# Shaping a minibinder against a Methylobacterium Hpt domain

The target was an Hpt domain-containing protein from Methylobacterium, possibly just one domain of it. The site lay across its helices and mixed hydrophobic, polar and charged side chains. The structures here were all modelled, and every verdict came from a predicted interface score, with no affinity measured.

Target sequence: MSTPELVNASTIDELADVIGMERLEKLIDRFIASLAEAFPGEGRAAAEVGREAHTFVSMAGMLGCDALSEACRTLEHRVKRGEDIAAPLGEARRARDATHDALVRRRGG

Starting 81-residue minibinder: SIRDIIEKLIDLLERAMERFMDSFDTGGGPPSDEIVDRLQRFFHRIISSLRRALKRTNDDEMAEELEELEEELEYLLEELE

Here is the predicted structure of the unmutated complex.
């Protein structure tokens, strides 16, 4: 089954076990701020978008944001193949917004 | 002591993740794809090792493993600035 979660609770719990909730909450807040700046609406070179996508595959994966990580992986793959990226960029932005909202809800309770 | 190493590693890991996230907020540009890939591959190793160490596994091999992870993490931190 490959339906990626917006926020993987198992991954979050593992981090909390290791670094503690206080540090984890700070990291989540930093990631929320990064999401607010991700994939801006300006036309950017495909290579630049691909590097951003590559970084977000890693950042999202580390925090259990699997849906965003997979969307960014698809976007990065399309950039590397030199294919049109409009659709996967749109998917990455939607995943960004959904992930942002999910993380804000976790923080707010 | 192994506890001191664990505490240092947790602090370094938090700093590395924060700097990694900061790469989009600064004028310095994102880290290289190589550094990003190394950090991602290393992340799972260090979390797994720290979880085992926190279960009070006292072992000379664990201390050596954590020291090696510390060295790699310090290198990655320097590259993430």
């Amino acid at each position: 089954m490959s339906t990626p979660e917006l926020v993987n609770a198992s991954t979050i719990d593992e981090l909390a076990d290791v670094i503690g909730m206080e540090r984890l909450e700070k990291l989540i807040d930093r990631f929320i701020a990064s999401l607010a700046e991700a994939f801006p609406g300006e036309g950017r070179a495909a290579a630049e978008v691909g590097r951003e996508a590559h970084t977000f595959v890693s950042m999202a994966g580390m925090l259990g944001c699997d849906a965003l990580s997979e969307a960014c992986r698809t976007l990065e793959h399309r950039v590397k193949r030199g294919e049109d990226i409009a659709a996967p960029l749109g998917e990455a932005r939607r995943a960004r917004d959904a992930t942002h909202d999910a993380l804000v809800r976790r923080r707010g309770g | 002591s192994i506890r001191d190493i664990i505490e240092k590693l947790i602090d370094l890991l938090e700093r590395a993740m924060e700097r990694f996230m900061d790469s989009f907020d600064t004028g310095g540009g994102p880290p290289s794809d190589e550094i990003v890939d190394r950090l991602q591959r290393f992340f799972h190793r260090i979390i797994s090792s720290l979880r085992r160490a926190l279960k009070r596994t006292n072992d000379d091999e664990m201390a050596e493993e954590l020291e090696e992870l510390e060295e790699e993490l310090e290198y990655l931190l320097e590259e993430l600035e």

Substitutions always refer to the binder. Each step was made on the working design, the best so far, and compared with it.

## The surface around target M59 and M62

Step 1 was F43G, in the binder's helix 2, where the phenylalanine had rested against target L15 and M62. Predicted binding was much weaker, and the change was dropped. The model could not place the variant reliably. Glycine probably left a hydrophobic gap, and its flexibility may also have loosened the helix.

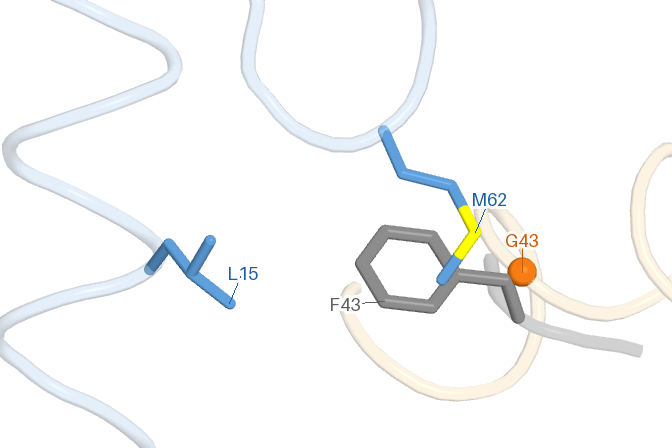
F43G beside target L15 and M62, with the old side chain gray, the new one orange and target residues blue. In every panel, a dashed line is a polar contact in that particular model; the discussion ignores those that don't recur across predictions.

Step 2 combined L13N/F20I/D37N/L50R. Binder L13 had grazed target I19, F20 had covered target T55, S58, M59 and M62, D37 had hydrogen-bonded to target H54, and L50 had touched target V18. This set was far inferior by the score and was discarded. No dependable pose emerged. Replacing two leucines with polar or charged residues was a plausible cause, though no substitution was isolated.

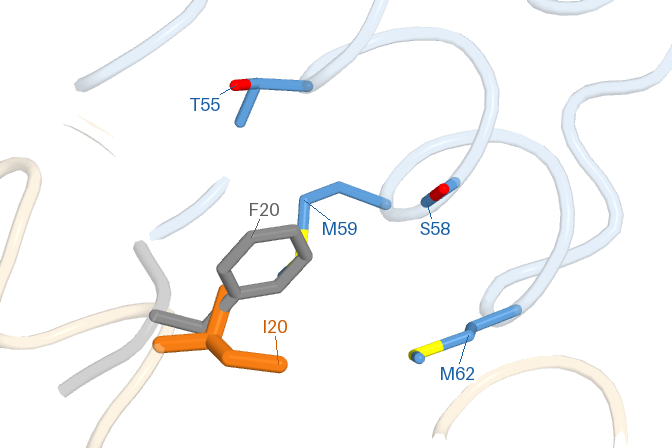
F20I with target T55, S58, M59 and M62.

Step 3 paired E18F/F20I in helix 1. Binder E18 had only brushed target K26, L27 and R30, while F20 still lay across the target's methionines, T55 and S58. The modelled interaction got stronger, and this became the working design. F18 settled against all of the glutamate's neighbours, I20 kept only target M59, and binder D11 gained a salt bridge to target R23. The ring likely suited the leucine and the aliphatic stems of lysine and arginine, although the credit belonged to the pair. Evidently F20I alone had not doomed step 2.

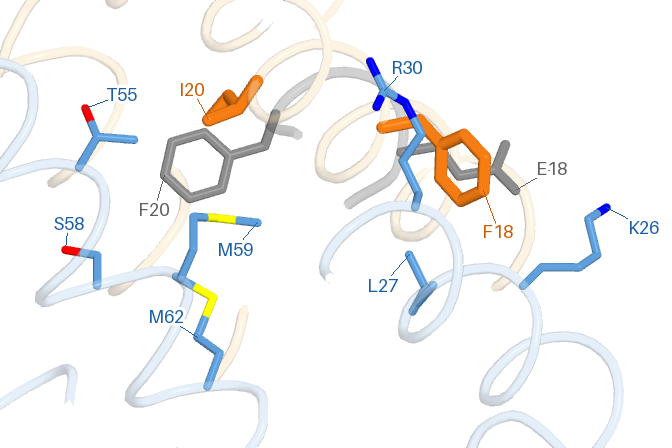
E18F/F20I with target K26, L27, R30, T55, S58, M59 and M62.

## Contacts near target F56 and L27

Step 4 tried F24T/D33L. Binder F24 had contacted target S34, T55 and F56, and D33 had sat against target H54, close to the like charge of target E76. Predicted binding was about the same, so the working design stayed. T24 reached only T55, while L33 removed the charge conflict and formed a backbone hydrogen bond with H54. Losses and gains may have cancelled.

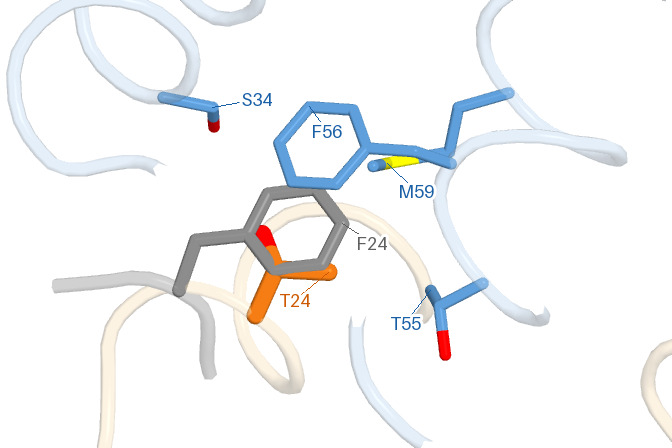
F24T with target S34, T55, F56 and M59.

In step 5, F18M/F43W replaced the rings lying against target K26, L27 and R30 and against target L15 and M62, respectively. The score hardly moved, and neither was kept. Both new residues retained the same partners, suggesting that these positions accepted more than one large hydrophobic shape.

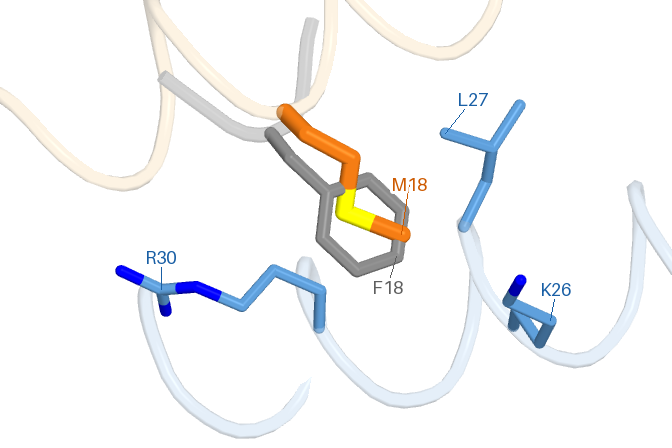
F18M with target K26, L27 and R30.

Step 6 introduced M17E/F24E/P30E/D33S. Binder M17 had nestled among target L27, M59, M62 and L63, and F24 against target S34, T55 and F56. The binder's loop residue P30 had touched target R51 and E52, and D33 target H54. The modelled interaction got much weaker, and the set was rejected. The binding mode was left unresolved. Burying glutamates against hydrophobic surface was probably costly, but the loop also lost a proline.

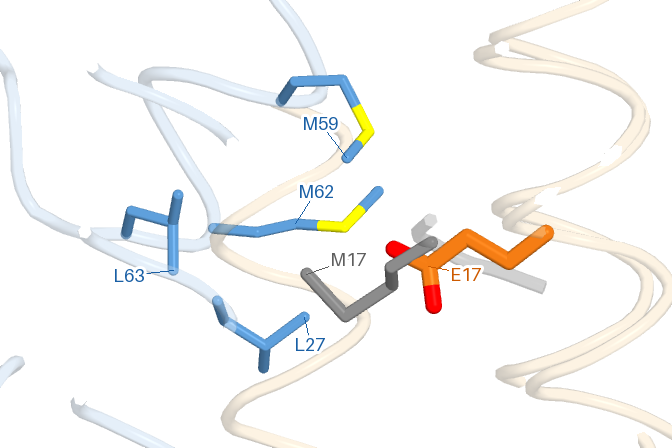
M17E, overlaid on the earlier design's pose, with target L27, M59, M62 and L63.

## Along the binder's helix 1

Step 7 was I10L alone, at a position touching target I19 and R23. The leucine variant was superior by the score and was carried forward. Its partners were unchanged, while binder I47 gained target L15 and binder M17 lost target L63. These contacts did not clearly explain the gain; leucine's shape or greater helix propensity may have helped.

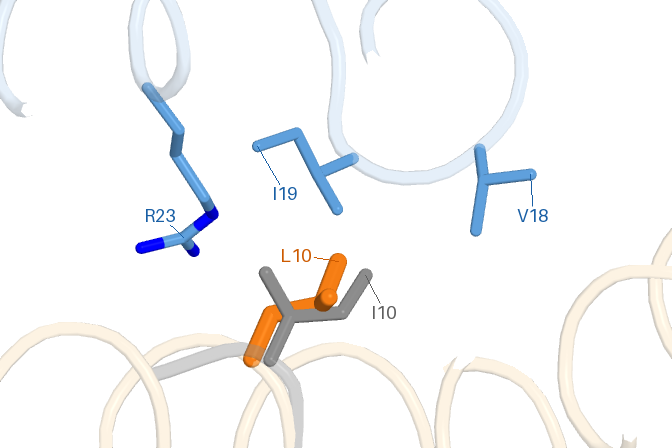
I10L with target V18, I19 and R23.

Step 8 made E7D/M17R/F18H/D33Q. Binder E7 had formed a salt bridge with target R23, and M17 had contacted target L27, M59 and M62. Binder F18 had covered target K26, L27 and R30, and D33 had met target H54. Predicted binding came out far weaker, leaving the working design unchanged. No trustworthy complex was obtained. As in step 6, a charge in the hydrophobic environment of position 17 was a likely but unproven culprit.

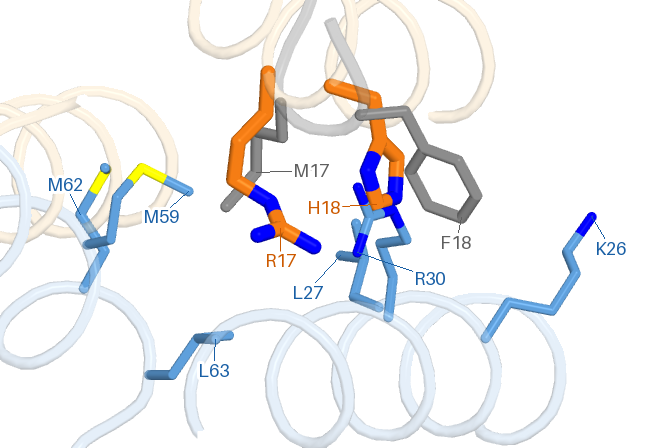
M17R/F18H, overlaid on the earlier design's pose, with target K26, L27, R30, M59, M62 and L63.

Step 9 brought M21L/F24L/D25R/L39F. Binder M21 had touched target R30, F31 and M59, with a backbone hydrogen bond to R30, and F24 had touched target E52, T55 and F56. Binder D25 had paired with target R30 but sat near the like-charged target E37, while L39, in helix 2, had no steady partner. The modelled interaction strengthened, and all four substitutions entered the working design.

Both leucines kept their predecessors' packing, with the backbone hydrogen bond at position 21 now involving target S34. R25 lay against S34 and formed a salt bridge with E37, and F39 reached target M62. Turning repulsion into attraction and adding hydrophobic cover were both plausible contributors, but neither was tested alone.

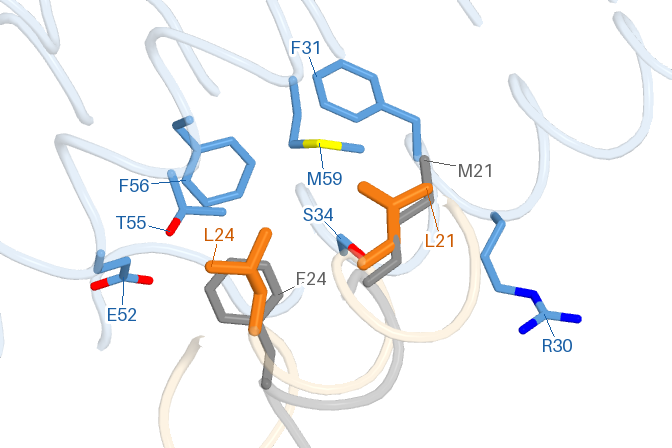
M21L/F24L with target R30, F31, S34, E52, T55, F56 and M59.

## Target V18, H54 and the methionines

Step 10 was L50I/R51S. Both binder residues had touched target V18, and the arginine had also formed a salt bridge with target E14. Predicted binding was essentially level, and the pair was not adopted. I50 kept V18, whereas S51 scarcely reached it and lost the salt bridge, which therefore seemed dispensable.

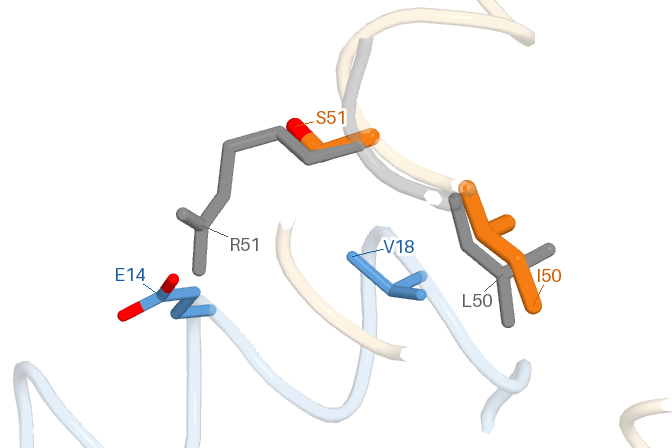
L50I/R51S with target E14 and V18.

Step 11 combined D33K/V36Y/L50M/R51H. Binder D33 had sat by target H54 and E76, V36 against target H54 and T55, and L50 and R51 against target V18, with R51 also bridging to target E14. By the score, the variant was far inferior, and it was set aside.

K33 exchanged one like-charge neighbour for another, target K80. Y36 added a hydrogen bond to T55, and M50 and H51 kept V18, without the salt bridge. Elsewhere, hydrogen bonds from binder L21 to target S34 and from binder Q40 to target S58 disappeared. Repulsion or the tyrosine's bulk may have shifted the fit.

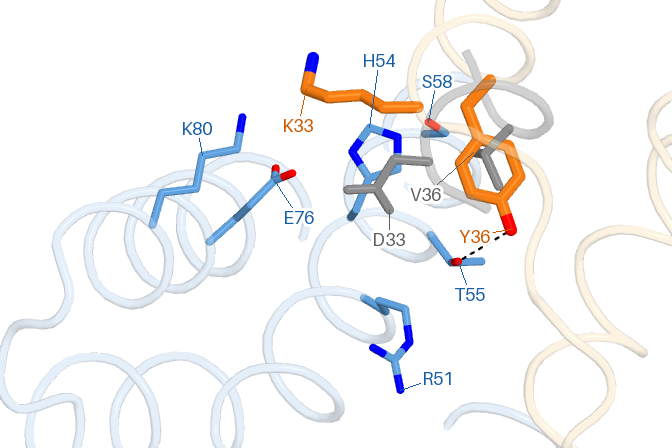
D33K/V36Y with target R51, H54, T55, S58, E76 and K80.

Step 12 tested E14D/M17E/L24K/L54R. Binder E14 had formed salt bridges with target R23 and K26, and M17 had contacted target L27, M59 and M62. Binder L24 had touched target E52, T55 and F56, and L54 target V18. The modelled interaction weakened sharply, so nothing was retained. The pose was too uncertain to read contacts from. Three hydrophobic residues had become charged, probably at a heavy desolvation cost.

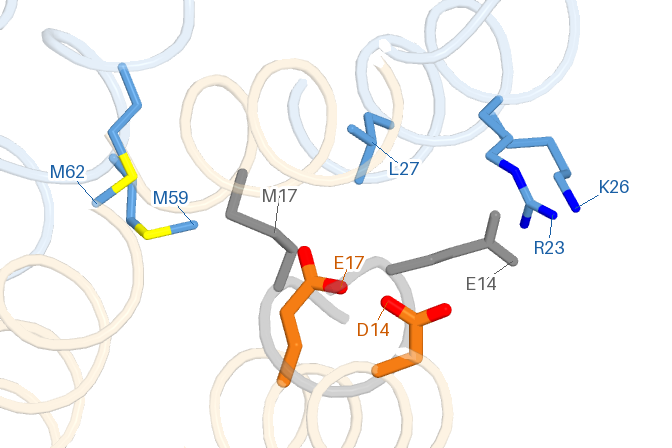
E14D/M17E, overlaid on the earlier design's pose, with target R23, K26, L27, M59 and M62.

Step 13, D37I, replaced the binder aspartate that hydrogen-bonded to target H54. Predicted binding was weaker, and the aspartate stayed. Isoleucine touched the histidine but could not accept its hydrogen bond. Binder D33 gained a backbone hydrogen bond to H54, apparently too little to replace the side-chain interaction.

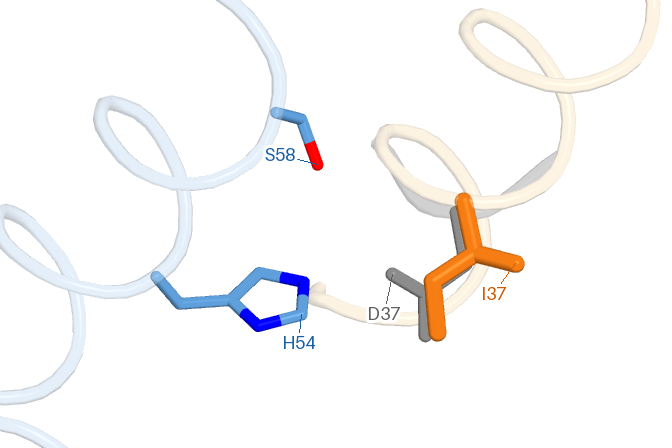
D37I with target H54 and S58.

Step 14 paired M17F/R51S. Binder M17 had lain among target L27, M59 and M62, and binder R51 had engaged target E14 and V18. The result was comparable by the score and was not carried forward. F17 kept L27 and M59 and traded M62 for target L63, while S51 made only glancing contact. Set beside the glutamate and arginine variants, this suggested that position 17 needed hydrophobicity more than methionine itself.

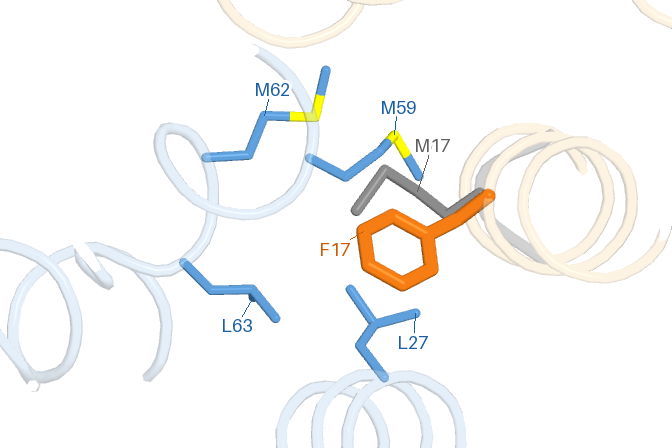
M17F with target L27, M59, M62 and L63.

## Polar contacts at target S58, R23 and K26

Step 15 was Q40E/L50I. Binder Q40 had hydrogen-bonded to target S58 and touched target M62, and L50 had touched target V18. The modelled interaction stayed much as it was, as did the working design. Both replacements preserved those contacts, presumably because glutamate matched glutamine's reach and could still accept a hydrogen bond.

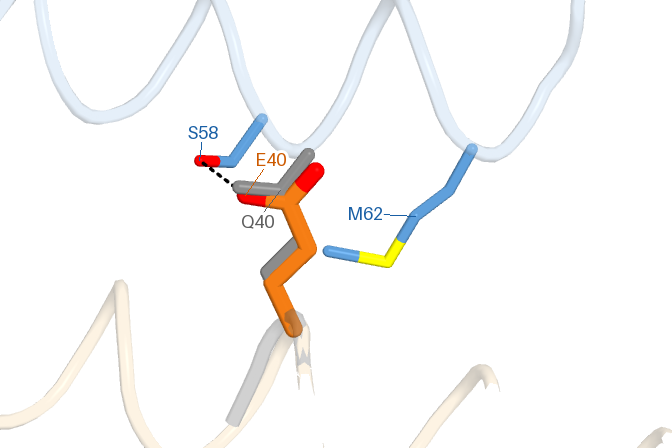
Q40E with target S58 and M62.

Step 16 made E14K/L24V. Binder E14 had paired with target R23 and K26, and L24 had contacted target E52, T55 and F56. Predicted binding showed no clear change, and the pair was left out. V24 kept the leucine's partners. K14 lost the salt bridges and approached the like-charged K26, but gained contact with target L27. New packing, including binder F39 against target M59, may have compensated.

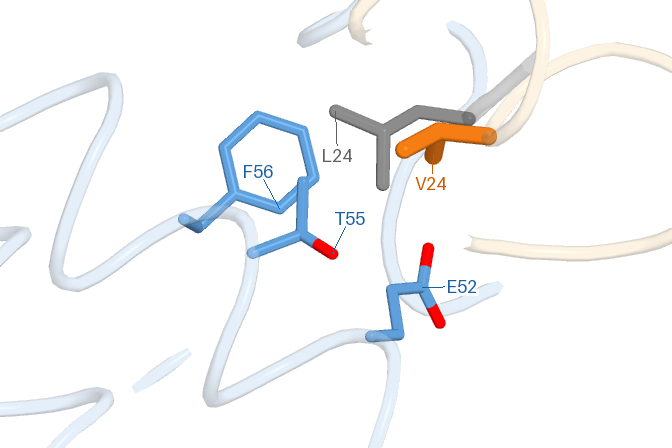
L24V with target E52, T55 and F56.

## The complete interface

The best design overall came from step 9 and carried I10L/E18F/F20I/M21L/F24L/D25R/L39F. It was far superior to the start by the score, with a confidently predicted interface.

Final sequence: SIRDIIEKLLDLLERAMFRILDSLRTGGGPPSDEIVDRFQRFFHRIISSLRRALKRTNDDEMAEELEELEEELEYLLEELE

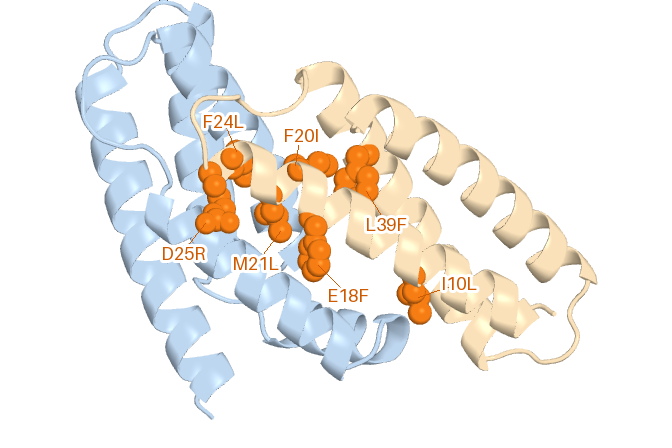
The whole final complex, with the target pale blue, the binder pale orange and side chains that differ from the start as orange spheres.

The predictions favored hydrophobic cover from both binder helices. In helix 1, binder positions 17, 20 and 21 covered the surface formed by target L27, F31, M59 and M62, with a large nonpolar residue at 18 alongside target K26, L27 and R30. Leucine was preferred over isoleucine at 10, while 24 tolerated several uncharged side chains. Helix 2 supplied aromatics at 39 and 43 against target M62, with 43 also reaching target L15, and aliphatic residues at 47, 50 and 54 against target V18.

Around this core, the predictions favored aspartate at binder position 37 for target H54 and accepted glutamine or glutamate at 40 for target S58. Arginine at 25 complemented target E37, though it was only tested in combination. The salt bridges from binder E14 and R51 appeared replaceable.

The clearest things to avoid were glycine at binder position 43 and isoleucine at 37. Charges at 17, 24, 50 or 54, and the combination containing K33 and Y36, also accompanied much weaker predicted binding, although always alongside other substitutions.